# VH and VL substitutions in an antibody Fv against HspR

## Target, starting design and pose

The target was the putative heat shock protein HspR from Microbacterium oxydans; the sequence shown may be a single domain of it. The binder was an antibody Fv, a VH paired with a VL. Numbering is sequential along each chain, not an antibody scheme.

Target sequence: MDSSAHTRPVYTMSIAAELLNLPPATLRLYERKGLIDPARTEGGTRRYSAEDIDRMRRIAELQTDGVNLTGIGHVMGLQDENAELRASLDRHEPR

Starting design: VH: EVKLDETGGGLVQPGRPMKLSCVASGFTVSEYLINWVRQSPEKGLEWVAQINQGDDPPETYYSDSVKGRFTISRDDSKSSVYLQMNNLRAEDMGIYYCTSNINFNVYWGQGTLVTVSA VL: DVVMTQTPLSLPVSLGDQASISCRSSQSLLGSYGKGNLHWYLQKPGQSPKLLIYKVSNRQSGVPDRFSGSGSGTDFTLKISRVEAEDLGVYFCSQANFIPITFGGGTKLEIK

Backbone model:
């Protein structure tokens, strides 16, 4: 429910990698390719939100389905646009 | 047309090395996950190694049975994936396939036979 | 490691019979975004495995509609509604949700 909790960057790379059952290097690949943009602490350490983890799970699933990294970027972009449009429709729903 | 073509198998003595090649056509090898899978009568189908898409160097993953002995690598200019197998054992004997998931399908090469015999 | 248990190991049939093959995983294969990476393959003698069913229930192009996959979580089934001679061979399930990727031991579909 609270969208700030879902977007709060609280997970370390090791915990995020464990939750995703992925090597940490894979998470770094996604960041280098611009597919995610995790928050950083003052010391420069990455922190992931639940939303980041959900995004990486979608990326990993698309990789396994044989979508190349460029195609994954397009899919993620379209998913983001769809979510924004749905949110806009909800704000305009009659009361 | 997506194709995968394994070569390099043959007869090898225990403890010796062997290198397998997988030549790919119809796709760019650096853009997809590529796996080696082997098949033997005793163990059936067994995943061996995976090389990840993207970046230099690409991430690699190994089954516990081959970790430390086998190395998967890629040469993008030759559209090829390799499996360097060191210190071969009898239990490594089998048909080796390269495989890749591409556009919601799974492609397999024809396989190359590795025989380990004294 | 996720263990994939296939039954039966051998399935003798007459042409035209219905055949049913079971695959059970030691861990749930439910993913966040669908049915999971449970696949079915057919391997004919002297050939590499060929994908029949992708992600539990999706028939690949060129696979006859007499093949169907079903299941969820840990229990999965491949059915062939009317066996034809071209269907004979060894069937494998696999999971690709987790590394290492793991395979069932195979089910040999053969004529009685």
């Amino acid at each position: 429910m609270d969208s700030s909790a879902h977007t709060r960057p609280v997970y370390t790379m090791s915990i995020a990698a464990e939750l995703l059952n992925l090597p940490p290097a894979t998470l770094r690949l996604y960041e280098r390719k611009g597919l995610i943009d995790p928050a950083r602490t003052e010391g420069g350490t990455r922190r992931y939100s639940a939303e980041d983890i959900d995004r990486m799970r979608r990326i990993a699933e698309l990789q396994t389905d044989g979508v190349n990294l460029t195609g994954i970027g397009h899919v993620m972009g379209l998913q983001d646009e769809n979510a924004e449009l749905r949110a806009s429709l909800d704000r305009h729903e009659p009361r | 047309e997506v194709k995968l073509d394994e070569t390099g198998g043959g007869l090898v003595q225990p403890g010796r090395p062997m290198k397998l090649s997988c030549v790919a056509s119809g796709f760019t090898v650096s853009e997809y996950l590529i796996n080696w899978v082997r098949q033997s009568p005793e163990k059936g189908l067994e995943w061996v190694a995976q090389i990840n898409q993207g970046d230099d160097p690409p991430e690699t993953y190994y089954s516990d049975s081959v970790k430390g002995r086998f190395t998967i690598s890629r040469d993008d200019s030759k559209s090829s994936v390799y499996l360097q197998m060191n210190n071969l054992r009898a239990e490594d004997m089998g048909i080796y396939y390269c495989t890749s998931n591409i556009n919601f399908n799974v492609y397999w090469g024809q396989g190359t036979l590795v025989t380990v015999s004294a | 490691d996720v263990v994939m248990t296939q039954t039966p190991l051998s399935l003798p049939v007459s042409l035209g019979d219905q055949a049913s093959i079971s695959c059970r995983s030691s861990q749930s294969l439910l993913g966040s975004y669908g049915k999971g990476n449970l696949h079915w393959y057919l391997q004919k003698p002297g050939q590499s495995p060929k994908l029949l069913i992708y992600k539990v229930s999706n028939r690949q192009s060129g696979v006859p509609d007499r093949f169907s996959g079903s299941g969820s979580g840990t229990d999965f089934t491949l059915k062939i509604s009317r066996v034809e001679a071209e269907d004979l061979g060894v069937y494998f399930c696999s999971q690709a949700n987790f590394i290492p990727i793991t395979f069932g031991g195979g089910t040999k579909l053969e004529i009685k």

Structures and outcomes alike were computed, not measured, so every statement about binding below is a prediction.

In the starting model, the Fv sat on helical residues from Ala25 to Leu29 and Arg58 to Asp65 of the target, and on the loop at Gly66 to Asn68. VH supplied most of the contacts. Tyr32 lay against target Gly66 and Asn68, Leu33 against Gln63, and Gln53 against Gln63 and Leu69. Asn103 and Phe104 paired through their backbones with Gly66 and Asp65. In VL, Tyr33 packed on Arg58 and Glu61, while Lys55 formed a salt bridge with Asp65.

Each trial below was compared with the template, meaning the best design so far.

## Trial 1: VH Gly54 to Ala

Gly54, in CDR-H2, only grazed target Leu69. With Ala the design was expected to bind about as well as the template, which was kept. Ala54 made no lasting contact, and neighbouring Tyr32 and Gln53 lost some of theirs with Asn68 and Gln63. One added methyl group at the edge of the interface is a small change, which probably explains the small effect.

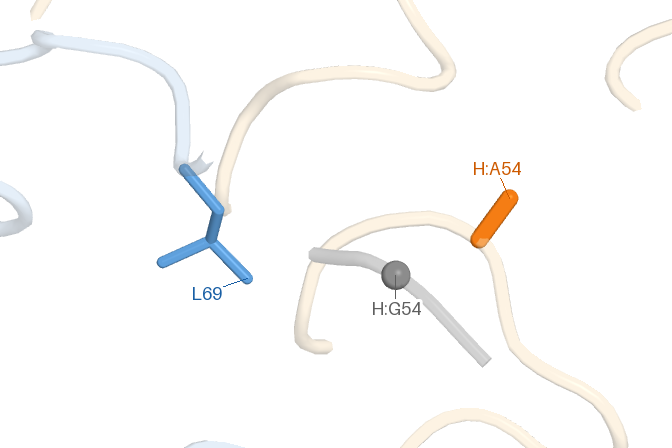
VH Gly54 to Ala near target Leu69, with the old side chain in gray, the new one in orange and the target in blue. Throughout, dashed lines are the polar contacts of just the one model drawn; the text follows the consensus of the predictions, so the two can differ.

## Trial 2: VH Tyr32 to Pro, VH Leu33 to Val, VL Lys55 to Ile

Tyr32 packed on target Gly66 and Asn68, Leu33 on Gln63, and VL Lys55 held a salt bridge with Asp65. The triple variant was expected to be a far weaker binder, and the template stood. No reliable pose emerged, so new contacts cannot be described. Ile cannot replace the charge of Lys opposite Asp65, a likely cost, but the three substitutions were not separated.

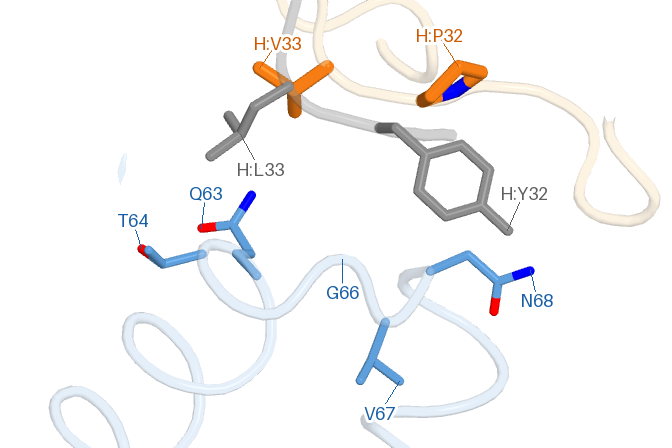
VH Tyr32 to Pro and Leu33 to Val, laid onto the earlier design's pose, near target Gln63, Gly66 and Asn68.

## Trial 3: VH Leu33 to Phe, VH Asn103 to Trp, VL Gly31 to Arg

Leu33 packed on target Gln63, Asn103 paired with Gly66 through its backbone, and VL Gly31 touched nothing steadily. Together the substitutions were expected to give a stronger binder, which became the template. Phe33 reached Thr64 as well as Gln63. Trp103 kept the backbone pairing and added packing on Val67 and Gly71. Arg31 formed salt bridges with Glu61 and Asp65, where its positive charge plausibly suits the acidic surface. The share owed to each substitution is unknown.

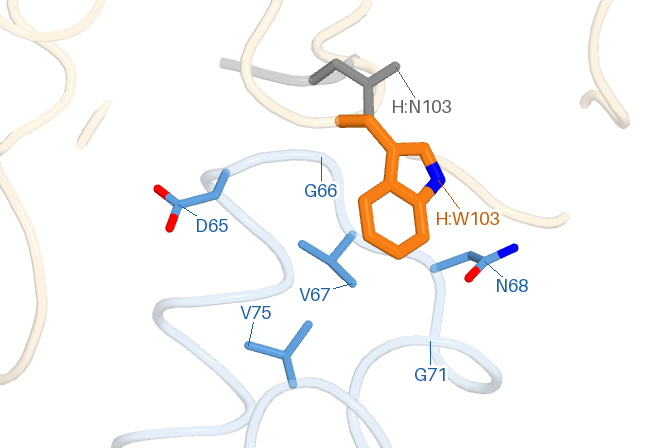
VH Asn103 to Trp near target Gly66, Val67 and Gly71.

## Trial 4: VH Asp55 to Trp, VH Phe104 to Arg, VL Asn37 to Tyr

Asp55 formed a salt bridge with target Arg32. Phe104 paired with Asp65 through its backbone and packed on Asp65 and Val67, while VL Asn37 hydrogen-bonded to Asp65 and to the backbone of Thr64. This variant was expected to be a far weaker binder, so the template did not change. It gave no dependable pose. Losing the negative charge facing Arg32 may have contributed, but the trial cannot single out a cause.

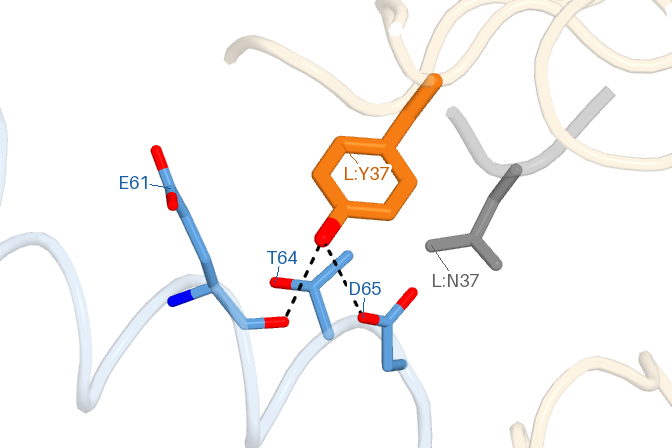
VL Asn37 to Tyr near target Glu61, Thr64 and Asp65.

## Trial 5: VH Glu31 to Asp, VL Arg31 to His, VL Tyr33 to Phe

VH Glu31 hydrogen-bonded to target Asn68. VL Arg31 bridged Glu61 and Asp65, and VL Tyr33 packed on Arg58 and Gln79. The combination was expected to be a far weaker binder and was not carried forward. The whole pose shifted: Asp31 packed on Asn68, His31 scarcely met Glu61, and Phe33 lay against Arg57, Arg58 and Glu61. The loss of the Arg31 salt bridges is a plausible contributor, though not an isolated one.

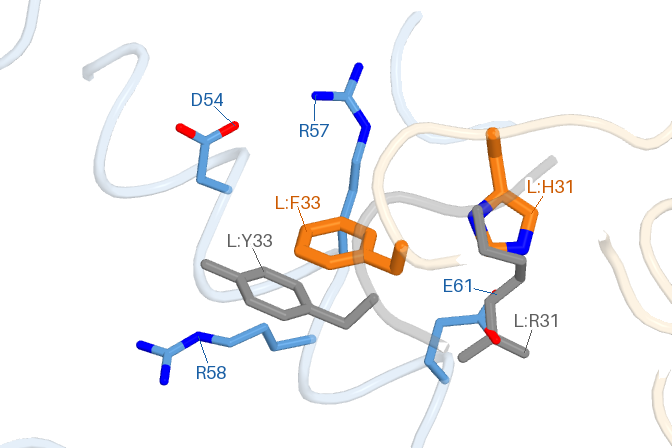
VL Arg31 to His and Tyr33 to Phe near target Arg57, Arg58 and Glu61, with the old binder laid onto the new pose.

## Trial 6: VH Tyr32 to Leu

Tyr32 packed on target Gly66 and Asn68 and hydrogen-bonded to Asn68. With Leu, the design was expected to be a weaker binder, and the template was retained. Leu32 made no steady contact, and Gln53 also lost its hydrogen bond to the backbone of Leu69. Leu lacks both the aromatic ring and the hydroxyl of Tyr, which probably accounts for the loss.

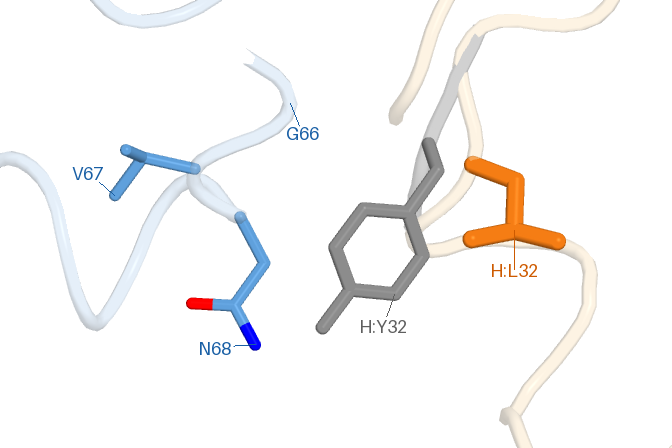
VH Tyr32 to Leu near target Gly66, Val67 and Asn68.

## Trial 7: VH Gln53 to Phe

Gln53 packed on target Gln63 and Leu69 and hydrogen-bonded to the backbones of Val67 and Leu69. Phe was expected to leave binding roughly unchanged, so the template remained. Phe53 kept both packing contacts and added Leu29, but the hydrogen bonds disappeared. The extra nonpolar contact may simply have offset their loss.

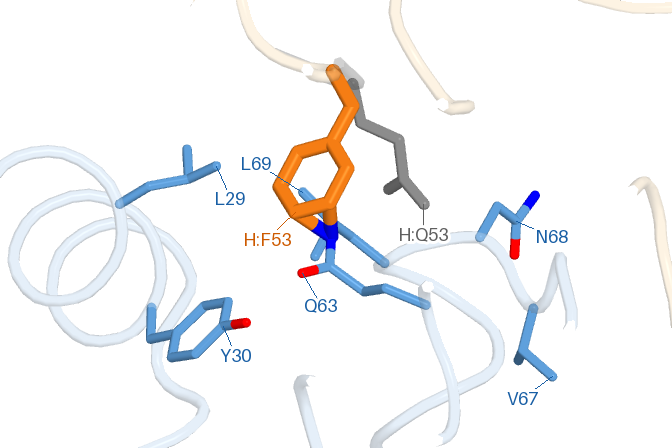
VH Gln53 to Phe near target Leu29, Gln63 and Leu69.

## Trial 8: VH Gln53 to Val

The same Gln53, with the same packing and backbone hydrogen bonds, was replaced by a shorter, nonpolar side chain. This design was expected to be a stronger binder and became the template. Val53 packed only on target Leu69, so the gain came despite fewer contacts. A more compact side chain may fit this spot better than Gln or Phe.

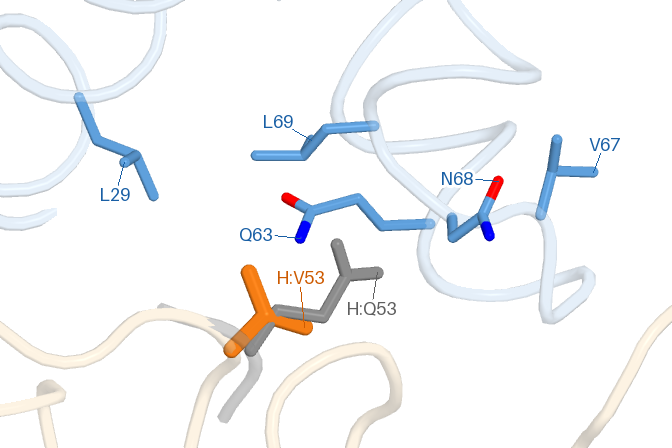
VH Gln53 to Val near target Gln63, Val67 and Leu69.

## Trial 9: VH Val53 to Asn

Val53 packed on target Leu69. Asn was expected to bind on a par with it, and the template stayed in place. Asn53 exchanged that packing for a hydrogen bond to Gln63, while Glu59 lost its contact with Ala25. Val and Asn are similar in size, which suggests that bulk matters more here than polarity.

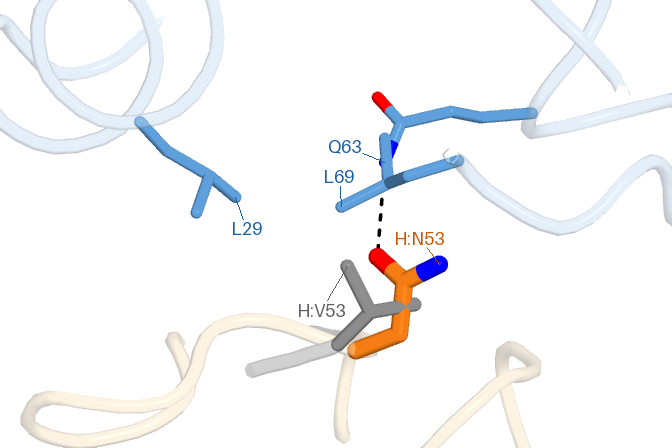
VH Val53 to Asn near target Leu29, Gln63 and Leu69.

## Trial 10: VH Pro57 to Gly, VL Asn37 to Ser, VL Tyr54 to Phe

VH Pro57 and VL Tyr54 had no steady contact with the target, whereas VL Asn37 hydrogen-bonded to Thr64 and Asp65. The triple variant was expected to be a stronger binder and was adopted as the template. Gly57 still touched nothing, Ser37 merely skimmed Thr64 and Asp65, and Phe54 packed on Asp65. VL Arg31 exchanged its salt bridge with Glu61 for a hydrogen bond to Thr64. These contacts do not show which substitution helped.

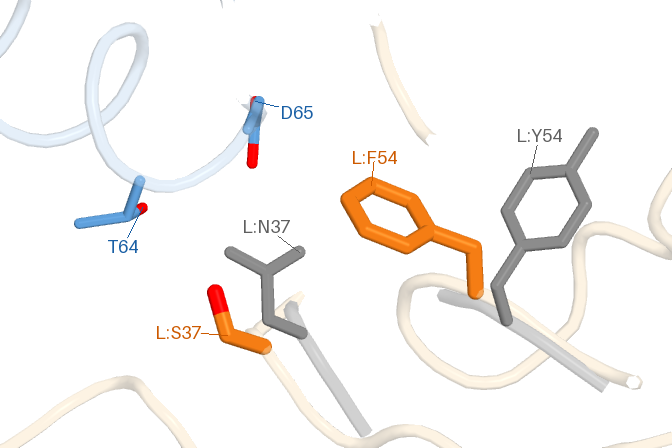
VL Asn37 to Ser and Tyr54 to Phe near target Thr64 and Asp65.

## Trial 11: VH Phe33 to Asn, VH Glu59 to Val, VH Asn101 to Gln

Phe33 packed on target Gln63 and Thr64, Glu59 packed on Pro23, and Asn101 hydrogen-bonded to the backbone of Thr64. The result was expected to be a far weaker binder, leaving the template as it was. Val59 and Gln101 preserved their predecessors' contacts, but Asn33 made none. The loss of a large aromatic side chain at position 33 is the likeliest explanation, though the substitutions were tested only together.

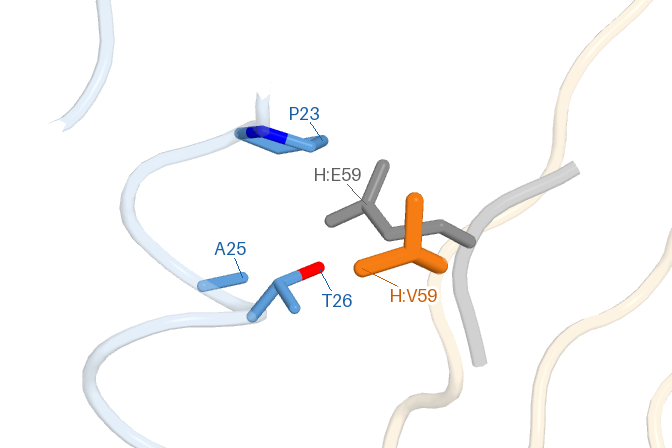
VH Glu59 to Val near target Pro23, Ala25 and Thr26.

## Trial 12: VL Ala96 to Gln

Ala96, in CDR-L3, had only marginal contact with target Thr64. Gln was expected to make no real difference, and the template was kept. Gln96 was just as marginal. The longer polar side chain apparently found no useful partner.

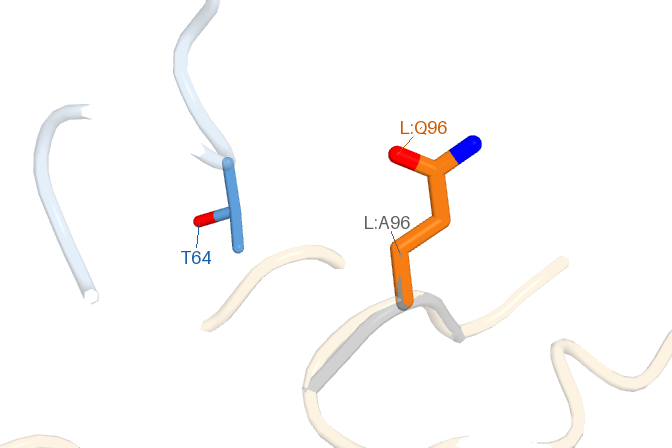
VL Ala96 to Gln near target Thr64.

## Trial 13: VH Tyr32 to Thr, VL Tyr33 to Gln

VH Tyr32 packed on target Gly66 and Asn68. VL Tyr33 packed on Arg58, and its backbone hydrogen-bonded to Glu61. The pair was expected to make a far weaker binder, and the template was unchanged. Thr32 had no steady contact, while Gln33 retained its predecessor's contacts and added a hydrogen bond to Gln79. This points to the missing aromatic ring at VH position 32, without proving it.

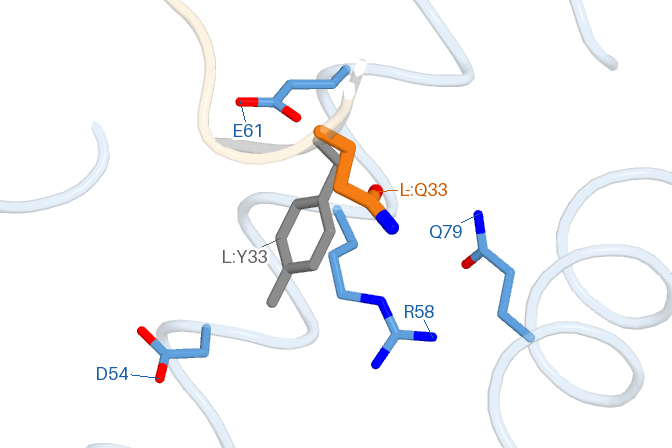
VL Tyr33 to Gln near target Arg58, Glu61 and Gln79.

## Trial 14: VH Tyr32 to Ser, VH Phe33 to Tyr, VL Phe54 to Tyr

VH Tyr32 packed on target Gly66 and Asn68, VH Phe33 on Gln63 and Thr64, and VL Phe54 on Asp65. The combination was expected to be a far weaker binder and was set aside. Tyr33 kept the contacts of Phe33, and Tyr54 even gained a hydrogen bond to Asp65, but Ser32 touched nothing steadily. Ser is too small to replace the Tyr ring, a probable but unisolated cause.

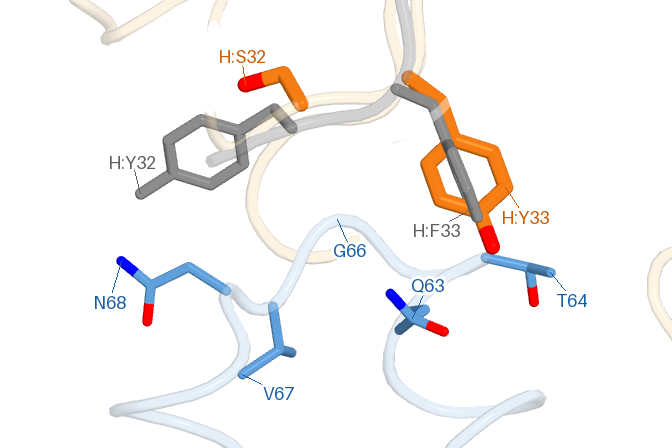
VH Tyr32 to Ser and Phe33 to Tyr near target Gln63, Thr64, Gly66 and Asn68.

## Trial 15: VH Asn101 to Ser, VL Ser32 to Thr

The side chain of VH Asn101 hydrogen-bonded to the backbone of target Thr64, and the backbone of VL Ser32 to Glu61. The double variant was expected to match the template, which was retained. Ser101 lost the hydrogen bond and only brushed Thr64, Asp65 and Gly66, while Thr32 kept its backbone bond. A regained salt bridge between VL Arg31 and Glu61 may have compensated.

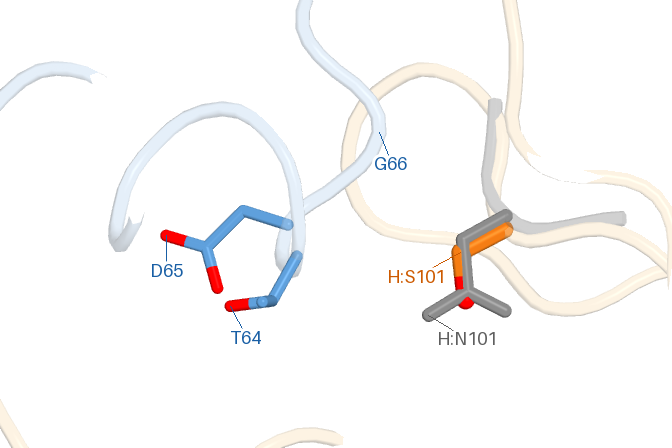
VH Asn101 to Ser near target Thr64, Asp65 and Gly66.

## Trial 16: VH Val53 to Ala, VL Ser37 to Gln

VH Val53 packed on target Leu69, and VL Ser37 lightly touched Thr64 and Asp65. This pair was expected to be a weaker binder, so the template stood. Ala53 made only faint contacts, although Gln37 packed on Thr64 and hydrogen-bonded to Asp65. Ala may be too small to fill the space beside Leu69, but the effect of Gln37 was not separated.

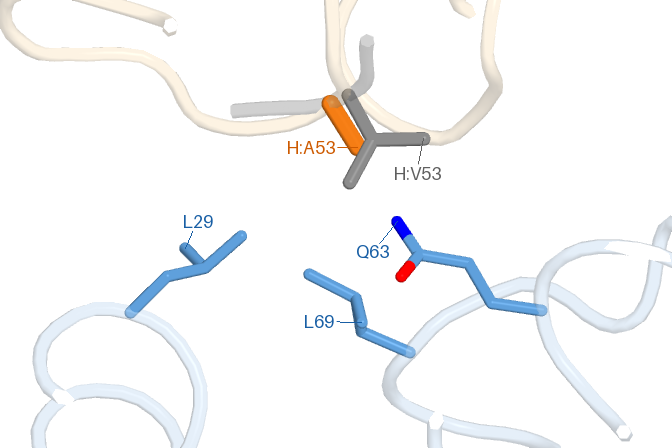
VH Val53 to Ala near target Leu29, Gln63 and Leu69.

## Trial 17: VH Phe104 to Tyr, VL Phe54 to Asp

VH Phe104 paired with target Asp65 through its backbone and packed on Asp65 and Val67; VL Phe54 also packed on Asp65. The double variant was expected to be a weaker binder and was not adopted. Tyr104 kept every listed contact, whereas Asp54 had none. Placing a negative charge near Asp65 was probably unfavourable, though Tyr104 cannot be cleared.

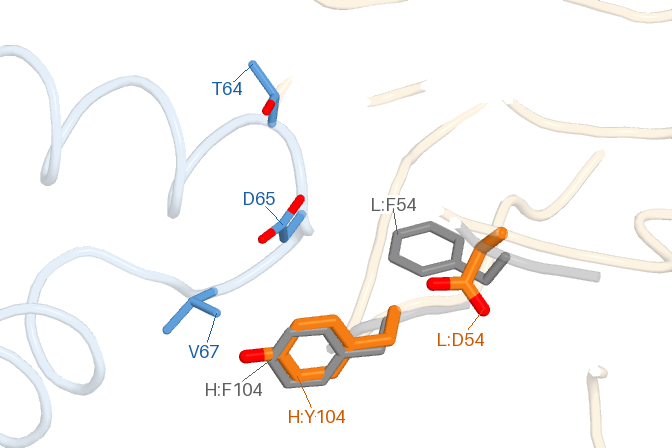
VH Phe104 to Tyr and VL Phe54 to Asp near target Thr64, Asp65 and Val67.

## Trial 18: VH Asn52 to Gln, VL Tyr33 to His

VH Asn52 barely met target Thr26 and Gln63. VL Tyr33 packed on Arg58, with a backbone hydrogen bond to Glu61. Together the substitutions were expected to give a stronger binder, which became the template. Gln52 made no steady contact. His33 kept the earlier contacts, packed on Arg57 as well, and hydrogen-bonded to Asp54 and Glu61. A polar ring that can carry positive charge plausibly suits these acidic residues, although the two substitutions were not tested apart.

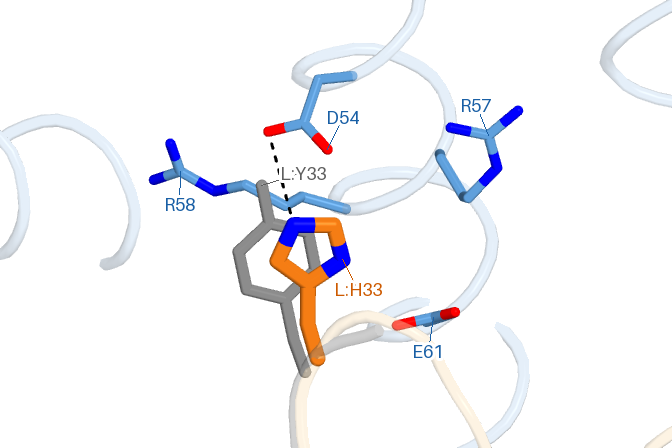
VL Tyr33 to His near target Asp54, Arg57, Arg58 and Glu61.

## The overall best design

The design from trial 18 was the best overall and was expected to be a far stronger binder than the starting design. It carried Phe33, Gln52, Val53, Gly57 and Trp103 in VH, and Arg31, His33, Ser37 and Phe54 in VL.

Final design: VH: EVKLDETGGGLVQPGRPMKLSCVASGFTVSEYFINWVRQSPEKGLEWVAQIQVGDDGPETYYSDSVKGRFTISRDDSKSSVYLQMNNLRAEDMGIYYCTSNIWFNVYWGQGTLVTVSA VL: DVVMTQTPLSLPVSLGDQASISCRSSQSLLRSHGKGSLHWYLQKPGQSPKLLIFKVSNRQSGVPDRFSGSGSGTDFTLKISRVEAEDLGVYFCSQANFIPITFGGGTKLEIK

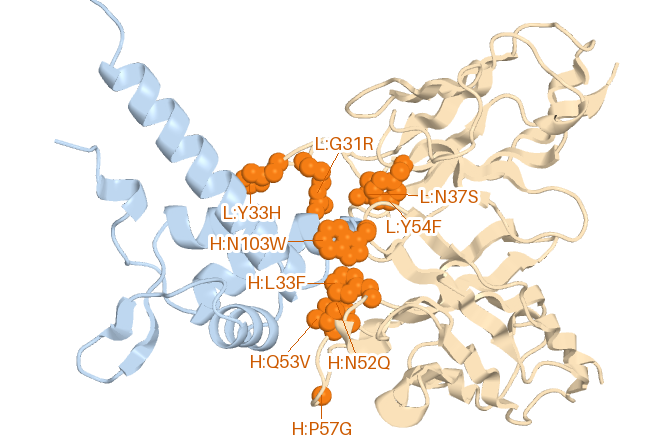
The whole final complex, with the target in pale blue, the binder in pale orange and the side chains that differ from the start as orange spheres.

## What this target wants from a binder

The predictions favor an aromatic VH centre flanked by a VL that complements acidic residues. VH Tyr32, against target Gly66 and Asn68, is the clearest requirement: Leu alone weakened predicted binding, and Pro, Thr and Ser each appeared in much weaker combinations. Phe33 beside Gln63 and Trp103 against Val67 and Gly71 arrived in a favourable group. Val and Asn at position 33 fell in poor groups, as did Tyr, so the value of Phe there is likely but unproven. Phe104 is best kept, since both groups that changed it lost ground.

At VH position 53, near Leu69, a mid-sized side chain is favored. Val and Asn were predicted to be equivalent, Val surpassed Gln, Phe only equalled Gln, and Ala fell short in a pair.

In VL, Arg31 and His33 suit Glu61, Asp54 and Asp65, and Lys55 offers another positive charge to Asp65. Negative charge near Asp65 is best avoided, as is removing these basic groups, although the evidence comes from combined substitutions. VH position 54 and VL position 96 tolerated change but offered no predicted gain, so they are poor places to seek improvement.